# Antibody Fv designs against a Rhizobium DUF6894 family protein

Target sequence: MSFRESHKRLMPFTFHGTADRQPSFRPLMEDKMLFYFNVRSDESFDADDEGIDLPSLEAARREATKSAREMVAELILYDQRIDGMRFEITDEKGNVLSTVPFRDVIKFD

Starting Fv sequence: VH: DVQLQESGPSLVKPSQTLSLTCSVTGDSVTSDSWSWIRKFPGNRLEYMGFVLAGGGTDYNPSLKSRISITRDTSKNQYYLDLNSVTTEDTATYYCANVGLEYWGQGTLVTVSA VL: DIVLTQSPATLSVTPGNSVSLSCRASQSVDKVLHWYQQKSHESPRLLIKYATTLESGIPSRFSGSGSGTDFTLSINSVETEDFGMYFCQQSDEFPYTFGGGTKLEIK

Backbone model:
């Protein structure tokens, strides 16, 4: 399961309709930044070719954390390993701006 | 080779806006994402914010709404504006790429009455 | 904000000896921790990125280790050009932060 697949599952809960147009209502400002959500593991790298416009790096980390939790839950259900999986949140030039290790989204005692 | 050079005033009065320019040579300002960093007296470094290659910006919350980072692609430059300065904004200011691999030489800005 | 605590604040060493500099993070930054050197009147220079990766052009006497919250920069056989300030920096979570620095000086 990729970031795109996980993110799509979250997006339908915020809006119920055909998806060719997103709501553009922003009462204050329209600062949008394009972030890419790559998945890196010990053995593989799954690049995000599309990116998502979000208002800040903090918002990008929140989206990556939500997606990582969903992906970890699926890995657990299918008895799969995490194997050092993490999101690398990048700009369009591939600069890594932040990371979200999948292990870090799991709460233990 | 990419080179960065800061320019601007060395002395700014309290309540004024500190405005600095970073000139980029050896690459286009749109080929990377760029940042401003400052070093206070006493060797404390602060990452101030960045402008992405696509033009989006994000700023350190400690600077709240006082900071603005902008670009001029025709001049191959990017800028720092820091509003309403106080003596606590006295520091050496550096421009760098977002990953801090390339740094300018730094410029000391003193805020004094 | 993630606080990076460097120790010791000052480290006096005779050239030829080896030293280790510590950086501790207030929360895990995984391996997203970088080391910089800054000599007087110069800008910072990247030495090590992602805790362990030596930057091109940096002498092999420099090495880094650690992950999570505890990180170490090691310098084997310190040379006179190594004296100056050393900073750790995390880019795991914005705002990115620096440690307070360790001054490496001649004994």

The target was a DUF6894 family protein from an unclassified Rhizobium, possibly a single domain of it. The site centered on the D91–P101 loop and strand, along with the loop around M33 and the helix bearing L57 and R61.

Antibody residues are marked HC (heavy chain) or LC (light chain), and unmarked residues belong to the target. Numbering is sequential along each chain. All structures and binding effects were computed, and none was checked by experiment.

## HC D32G + S33D

In CDR-H1, HC D32 hydrogen-bonded to N95 and HC S33 to D91. Replacing both was predicted to destabilize the complex severely. No reliable binding mode emerged. Glycine cannot supply a side-chain hydrogen bond, and the new aspartate may have repelled D91.

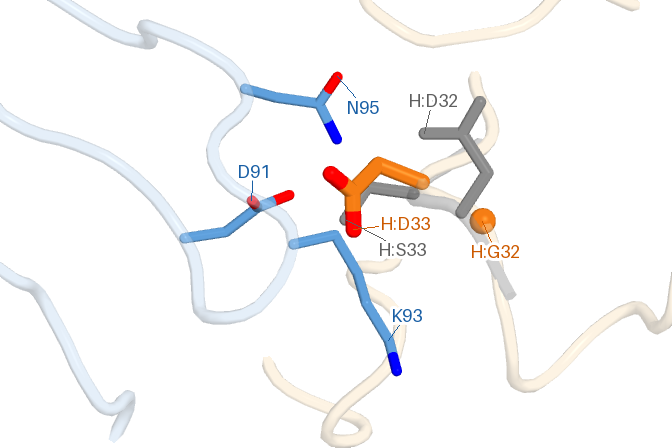
HC D32G + S33D laid onto the earlier pose near D91, K93 and N95, with old side chains gray, new ones orange and target residues blue. Throughout, dashed lines are the polar contacts of just the one model drawn; a bond that most other predictions lack is treated as absent in the text.

## HC S31D + D58Y

HC S31 grazed K93, while HC D58 in CDR-H2 hydrogen-bonded to the L57 backbone. This design came out far behind the starting Fv in the prediction. HC D31 still only grazed K93, and HC Y58 kept the hydrogen bond while resting against M33, S56 and L57. However, HC F50 and LC F94 lost their packing on L57, perhaps displaced by the ring.

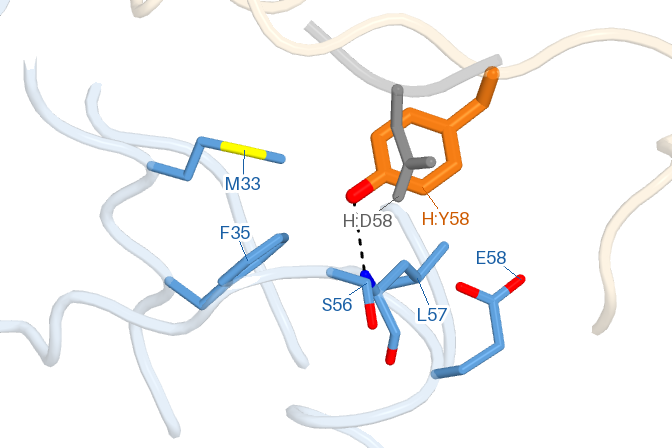
HC D58Y beside M33, F35, S56, L57 and E58.

## HC D32A

This mutation removed the HC D32 carboxylate that hydrogen-bonded to N95. It was expected to reduce affinity sharply. The Fv could no longer be placed with confidence, suggesting that this polar contact helped anchor CDR-H1.

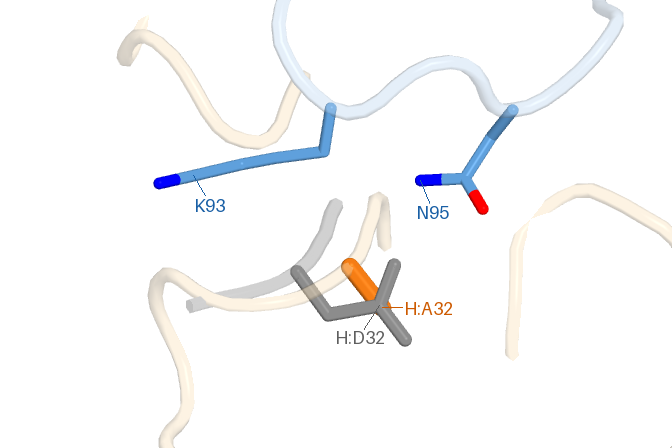
HC D32A near K93 and N95.

## HC F50H

HC F50, at the base of CDR-H2, lay against M33 and L57. With histidine there, the Fv was predicted to bind much more weakly. Its position on the target became uncertain. A smaller, more polar ring probably suited these hydrophobic neighbors poorly.

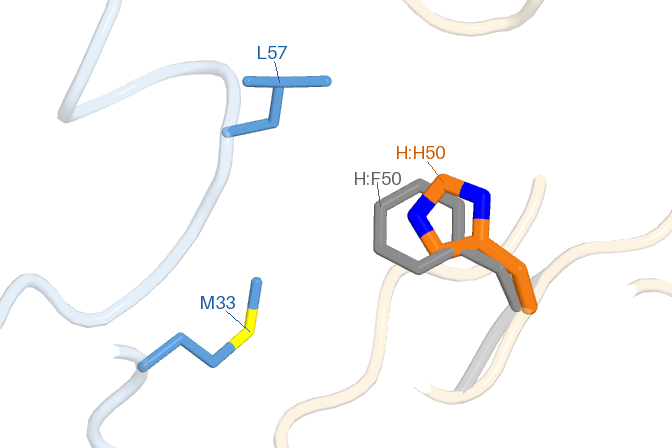
HC F50H overlaid on the earlier pose, with M33 and L57.

## HC F50L + LC Y50R

HC F50 covered M33 and L57, whereas LC Y50 in CDR-L2 only brushed V96. The pair was predicted to diminish binding. HC L50 made no consistent contact, and LC R50 formed a salt bridge with E88 but sat close to the positive R40. The Fv shifted and lost the CDR-H1 hydrogen bonds to D91 and N95, which may have outweighed the new salt bridges.

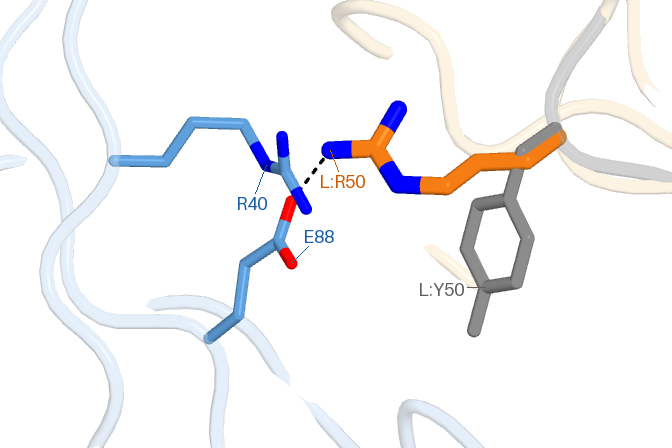
LC Y50R near R40 and E88, with the old Fv laid onto the new pose.

## HC D58L

Leucine replaced the aspartate that hydrogen-bonded to the L57 backbone. The design came out behind in the prediction. HC L58 touched L57 but could not make that bond, and HC F50 lost its contact with L57. Hydrophobic packing alone was apparently a poor substitute.

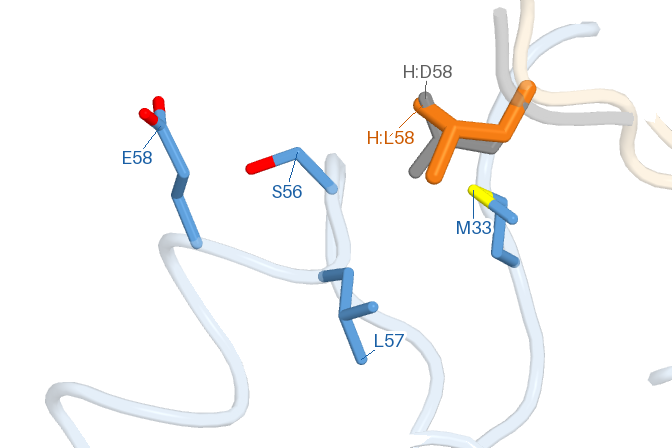
HC D58L alongside M33, S56, L57 and E58.

## HC A53V + LC E93K

HC A53 in CDR-H2 rested on E92, and LC E93 in CDR-L3 formed a salt bridge with R61. Together the mutations were expected to enhance affinity, and this became the best design so far.

HC V53 stayed on E92, while LC K93 lay against R61 despite their like charges. Elsewhere, HC D32 gained a salt bridge with K93, HC L52 reached F35, and HC G54 made a backbone hydrogen bond with K32. Better seating of the HC loops may have offset the charge penalty, though neither mutation was tested alone.

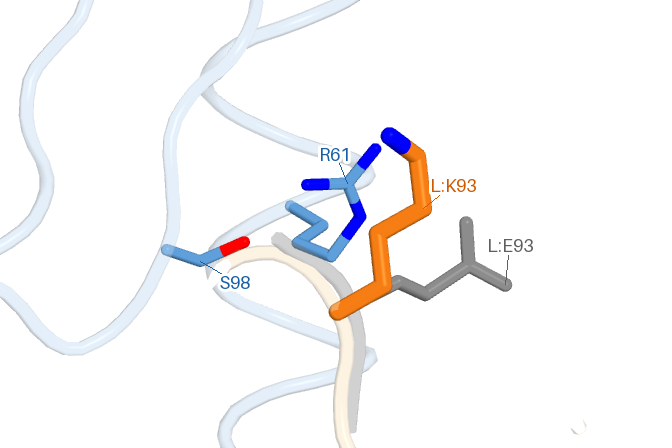
LC E93K near R61 and S98.

## HC D58Y + V98A

HC D58 bonded to the L57 backbone, and HC V98 in CDR-H3 packed against N95 and L97. Relative to the best design so far, predicted binding was greatly diminished. HC Y58 hydrogen-bonded to E58 instead, HC A98 no longer reached L97, and LC F94 lost L57. Thinner packing on both leucines was a plausible cause.

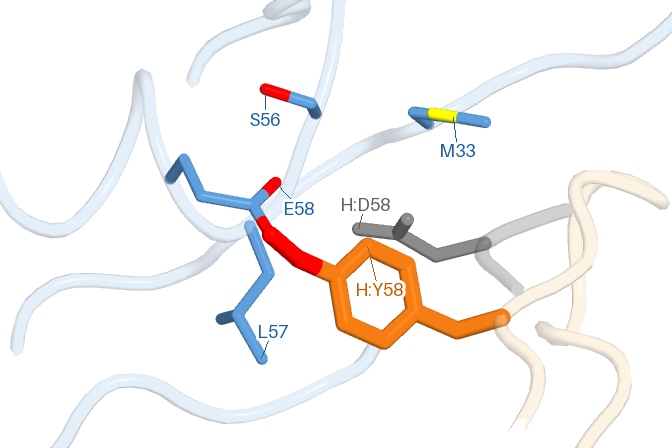
HC D58Y with M33, S56, L57 and E58.

## HC G55L + G56P

In CDR-H2, HC G55 skimmed D31 and K32, and HC G56 made a backbone hydrogen bond with K32. The substitutions were predicted to destabilize the complex substantially. The pose moved, and neither new residue held a contact. Proline lacks a backbone NH, and both replacements restrict conformations open to glycine, so the turn may have been distorted.

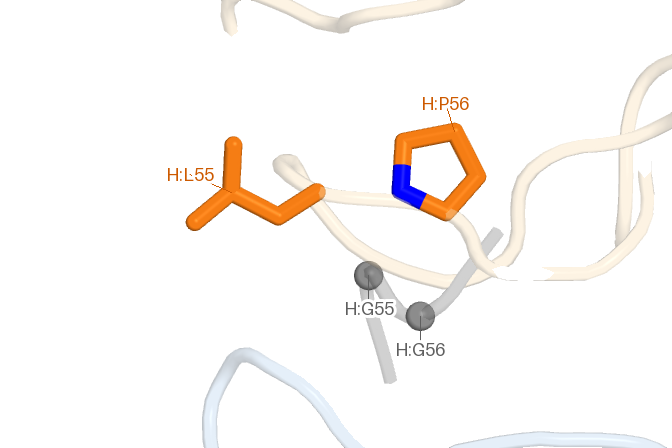
HC G55L + G56P with the old Fv laid onto the new pose and no target residue close enough to draw.

## HC S33H

The small hydroxyl of HC S33 hydrogen-bonded to D91. Histidine was expected to reduce affinity considerably. It pressed against M33 and D91 without that bond, the Fv shifted, and HC D32 lost its hydrogen bond to N95. The ring was probably too large for this spot.

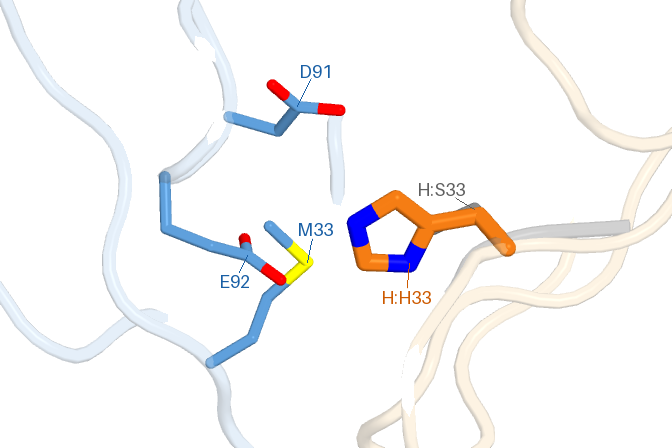
HC S33H near M33, D91 and E92, with the old Fv superimposed on the new pose.

## HC D32Y + LC D92T

HC D32 paired with K93 and bonded to N95, although it lay near the negative D91. LC D92 in CDR-L3 hydrogen-bonded to S98 and T99. The double mutant was predicted to bind more weakly. HC Y32 found no stable contact, and LC T92 kept only the backbone bond to S98. Losses on either chain could have been responsible.

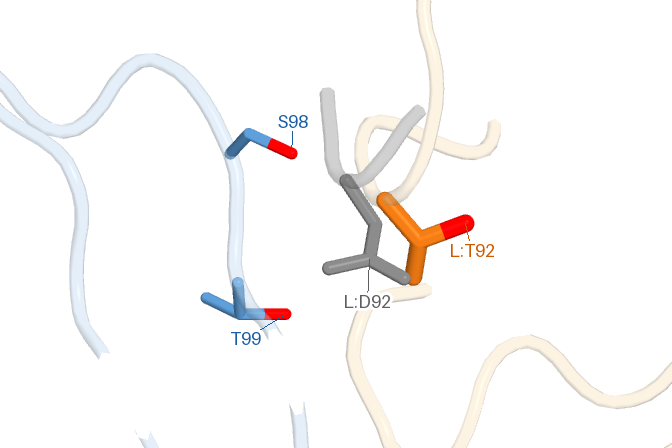
LC D92T beside S98 and T99.

## HC G56D + LC Y96R

HC G56 bonded to K32 through its backbone, while LC Y96 in CDR-L3 packed against L97 and hydrogen-bonded to its backbone. This design fell far behind in the prediction. It had no dependable pose. Placing a charge against L97 or constraining the glycine turn could each have been costly.

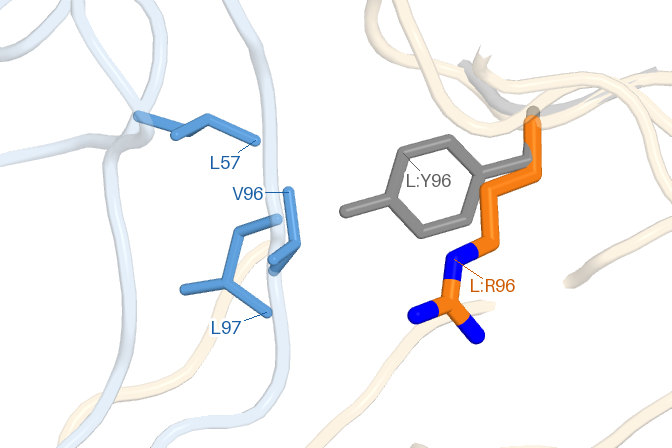
LC Y96R laid onto the earlier pose, with L57, V96 and L97.

## HC G54M + LC S91Y

HC G54 had a backbone hydrogen bond with K32, and LC S91 in CDR-L3 lightly touched L97 and S98. The larger side chains were predicted to diminish binding. Yet HC M54 kept the bond and packed against K32, L34 and E92, while LC Y91 contacted V96 and L97. These contacts did not explain the decline.

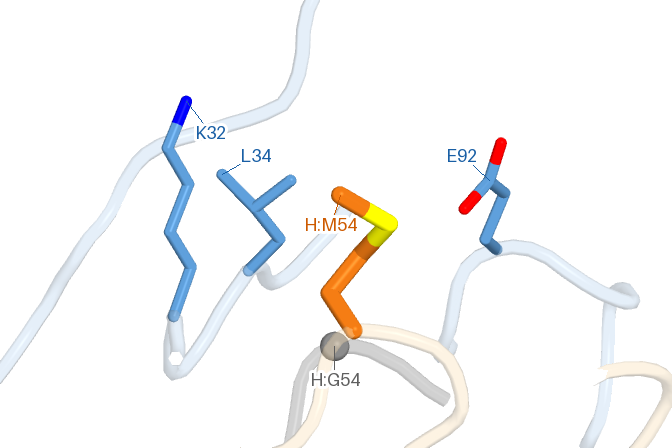
HC G54M among K32, L34 and E92.

## HC V98D

HC V98 sat against N95 and L97. Aspartate was predicted to destabilize the complex strongly. No convincing arrangement of the partners remained, probably because a carboxylate was costly to bury beside L97 and near the acidic D91.

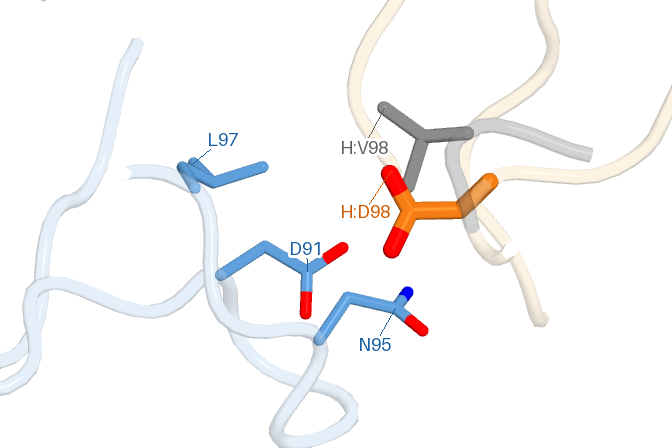
HC V98D overlaid on the earlier pose near D91, N95 and L97.

## HC D58E + LC S91N

HC D58 hydrogen-bonded to the L57 backbone, and LC S91 made only glancing contact with L97 and S98. This pair was predicted to boost binding and became the best design so far. HC E58 preserved the bond and added packing on M33, S56 and L57, although LC F94 lost L57. LC N91 only brushed V96, L97 and S98. Glutamate may have offered extra reach without a ring's bulk, but its contribution was not isolated.

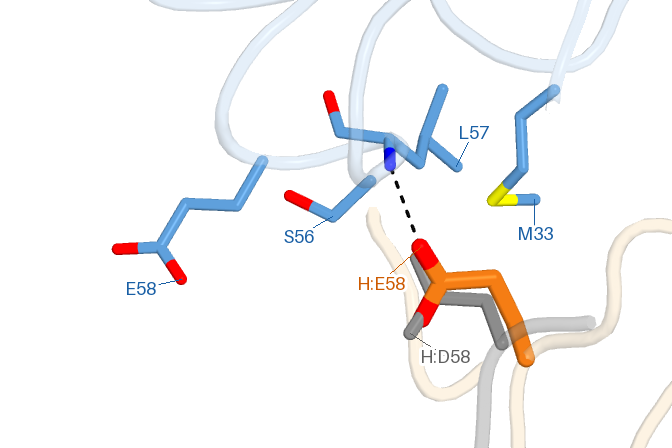
HC D58E next to M33, S56, L57 and E58.

## LC D92F

LC D92 hydrogen-bonded to S98 through its backbone, and to both the backbone and side chain of T99. With phenylalanine, the Fv was predicted to bind more tightly, making this the best design so far.

The backbone of LC F92 bonded to R61, S98 and T99, while its ring covered T99 and P101. LC F94 also regained L57, though LC D30 lost a salt bridge with R86. Because main-chain atoms supplied the hydrogen bonds, the side chain was apparently free to add nonpolar packing.

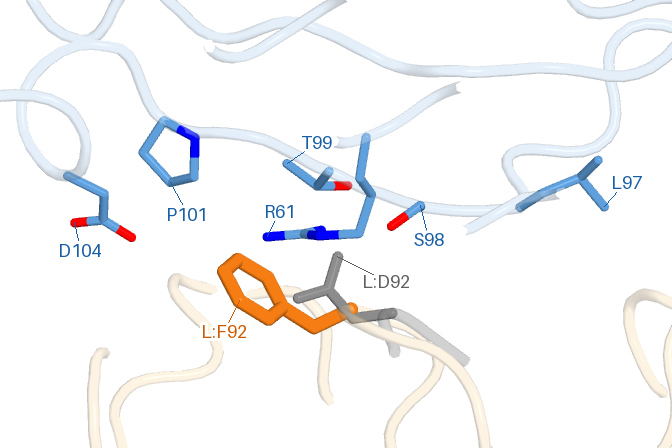
LC D92F with R61, L97, S98, T99, P101 and D104.

## HC G54R

In the best design so far, HC G54 only grazed K32 and E92. Arginine was expected to leave affinity essentially unchanged, and it was not carried forward. HC R54 lay against L34 and E92, but HC G56 lost its backbone bond with K32. The gain and loss may have canceled.

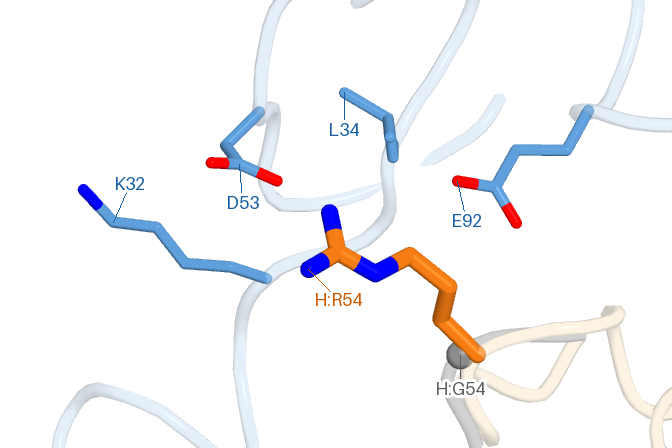
HC G54R near K32, L34, D53 and E92.

## The best design and what the target favored

The best design overall carried HC A53V + D58E and LC S91N + D92F + E93K. It was predicted to bind far more tightly than the starting Fv, with a confidently modeled interface.

Final sequence: VH: DVQLQESGPSLVKPSQTLSLTCSVTGDSVTSDSWSWIRKFPGNRLEYMGFVLVGGGTEYNPSLKSRISITRDTSKNQYYLDLNSVTTEDTATYYCANVGLEYWGQGTLVTVSA VL: DIVLTQSPATLSVTPGNSVSLSCRASQSVDKVLHWYQQKSHESPRLLIKYATTLESGIPSRFSGSGSGTDFTLSINSVETEDFGMYFCQQNFKFPYTFGGGTKLEIK

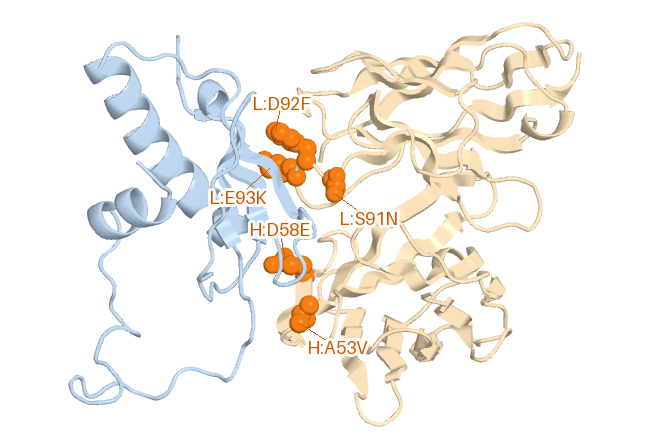
The whole final complex, with the target pale blue, the Fv pale orange and the mutated side chains as orange spheres.

The predictions favored a hydrophobic center, with HC L52, HC V98 and LC Y96 around L97, and LC F94 on L57. Beside it, they favored an acidic HC D32 for K93 and N95, and a small hydrogen-bonding HC S33 for D91. Phenylalanine remained the preferred residue at HC 50, although it had no clear target contact in the final model.

At HC 58, the favored designs had a carboxylate bonded to the L57 backbone. At LC 92, an aromatic ring over T99 and P101, backed by main-chain hydrogen bonds, gave the only predicted gain traceable to a single mutation. The salt bridge from LC 93 to R61 appeared dispensable.

The predictions argued against charge beside L97, bulk at HC 33, and leucine or tyrosine at HC 58. They also favored keeping HC G55 and HC G56, though some of this evidence came only from paired mutations. Extra contacts rarely helped when they came at the expense of the CDR-H1 hydrogen bonds or the packing on L57 and L97.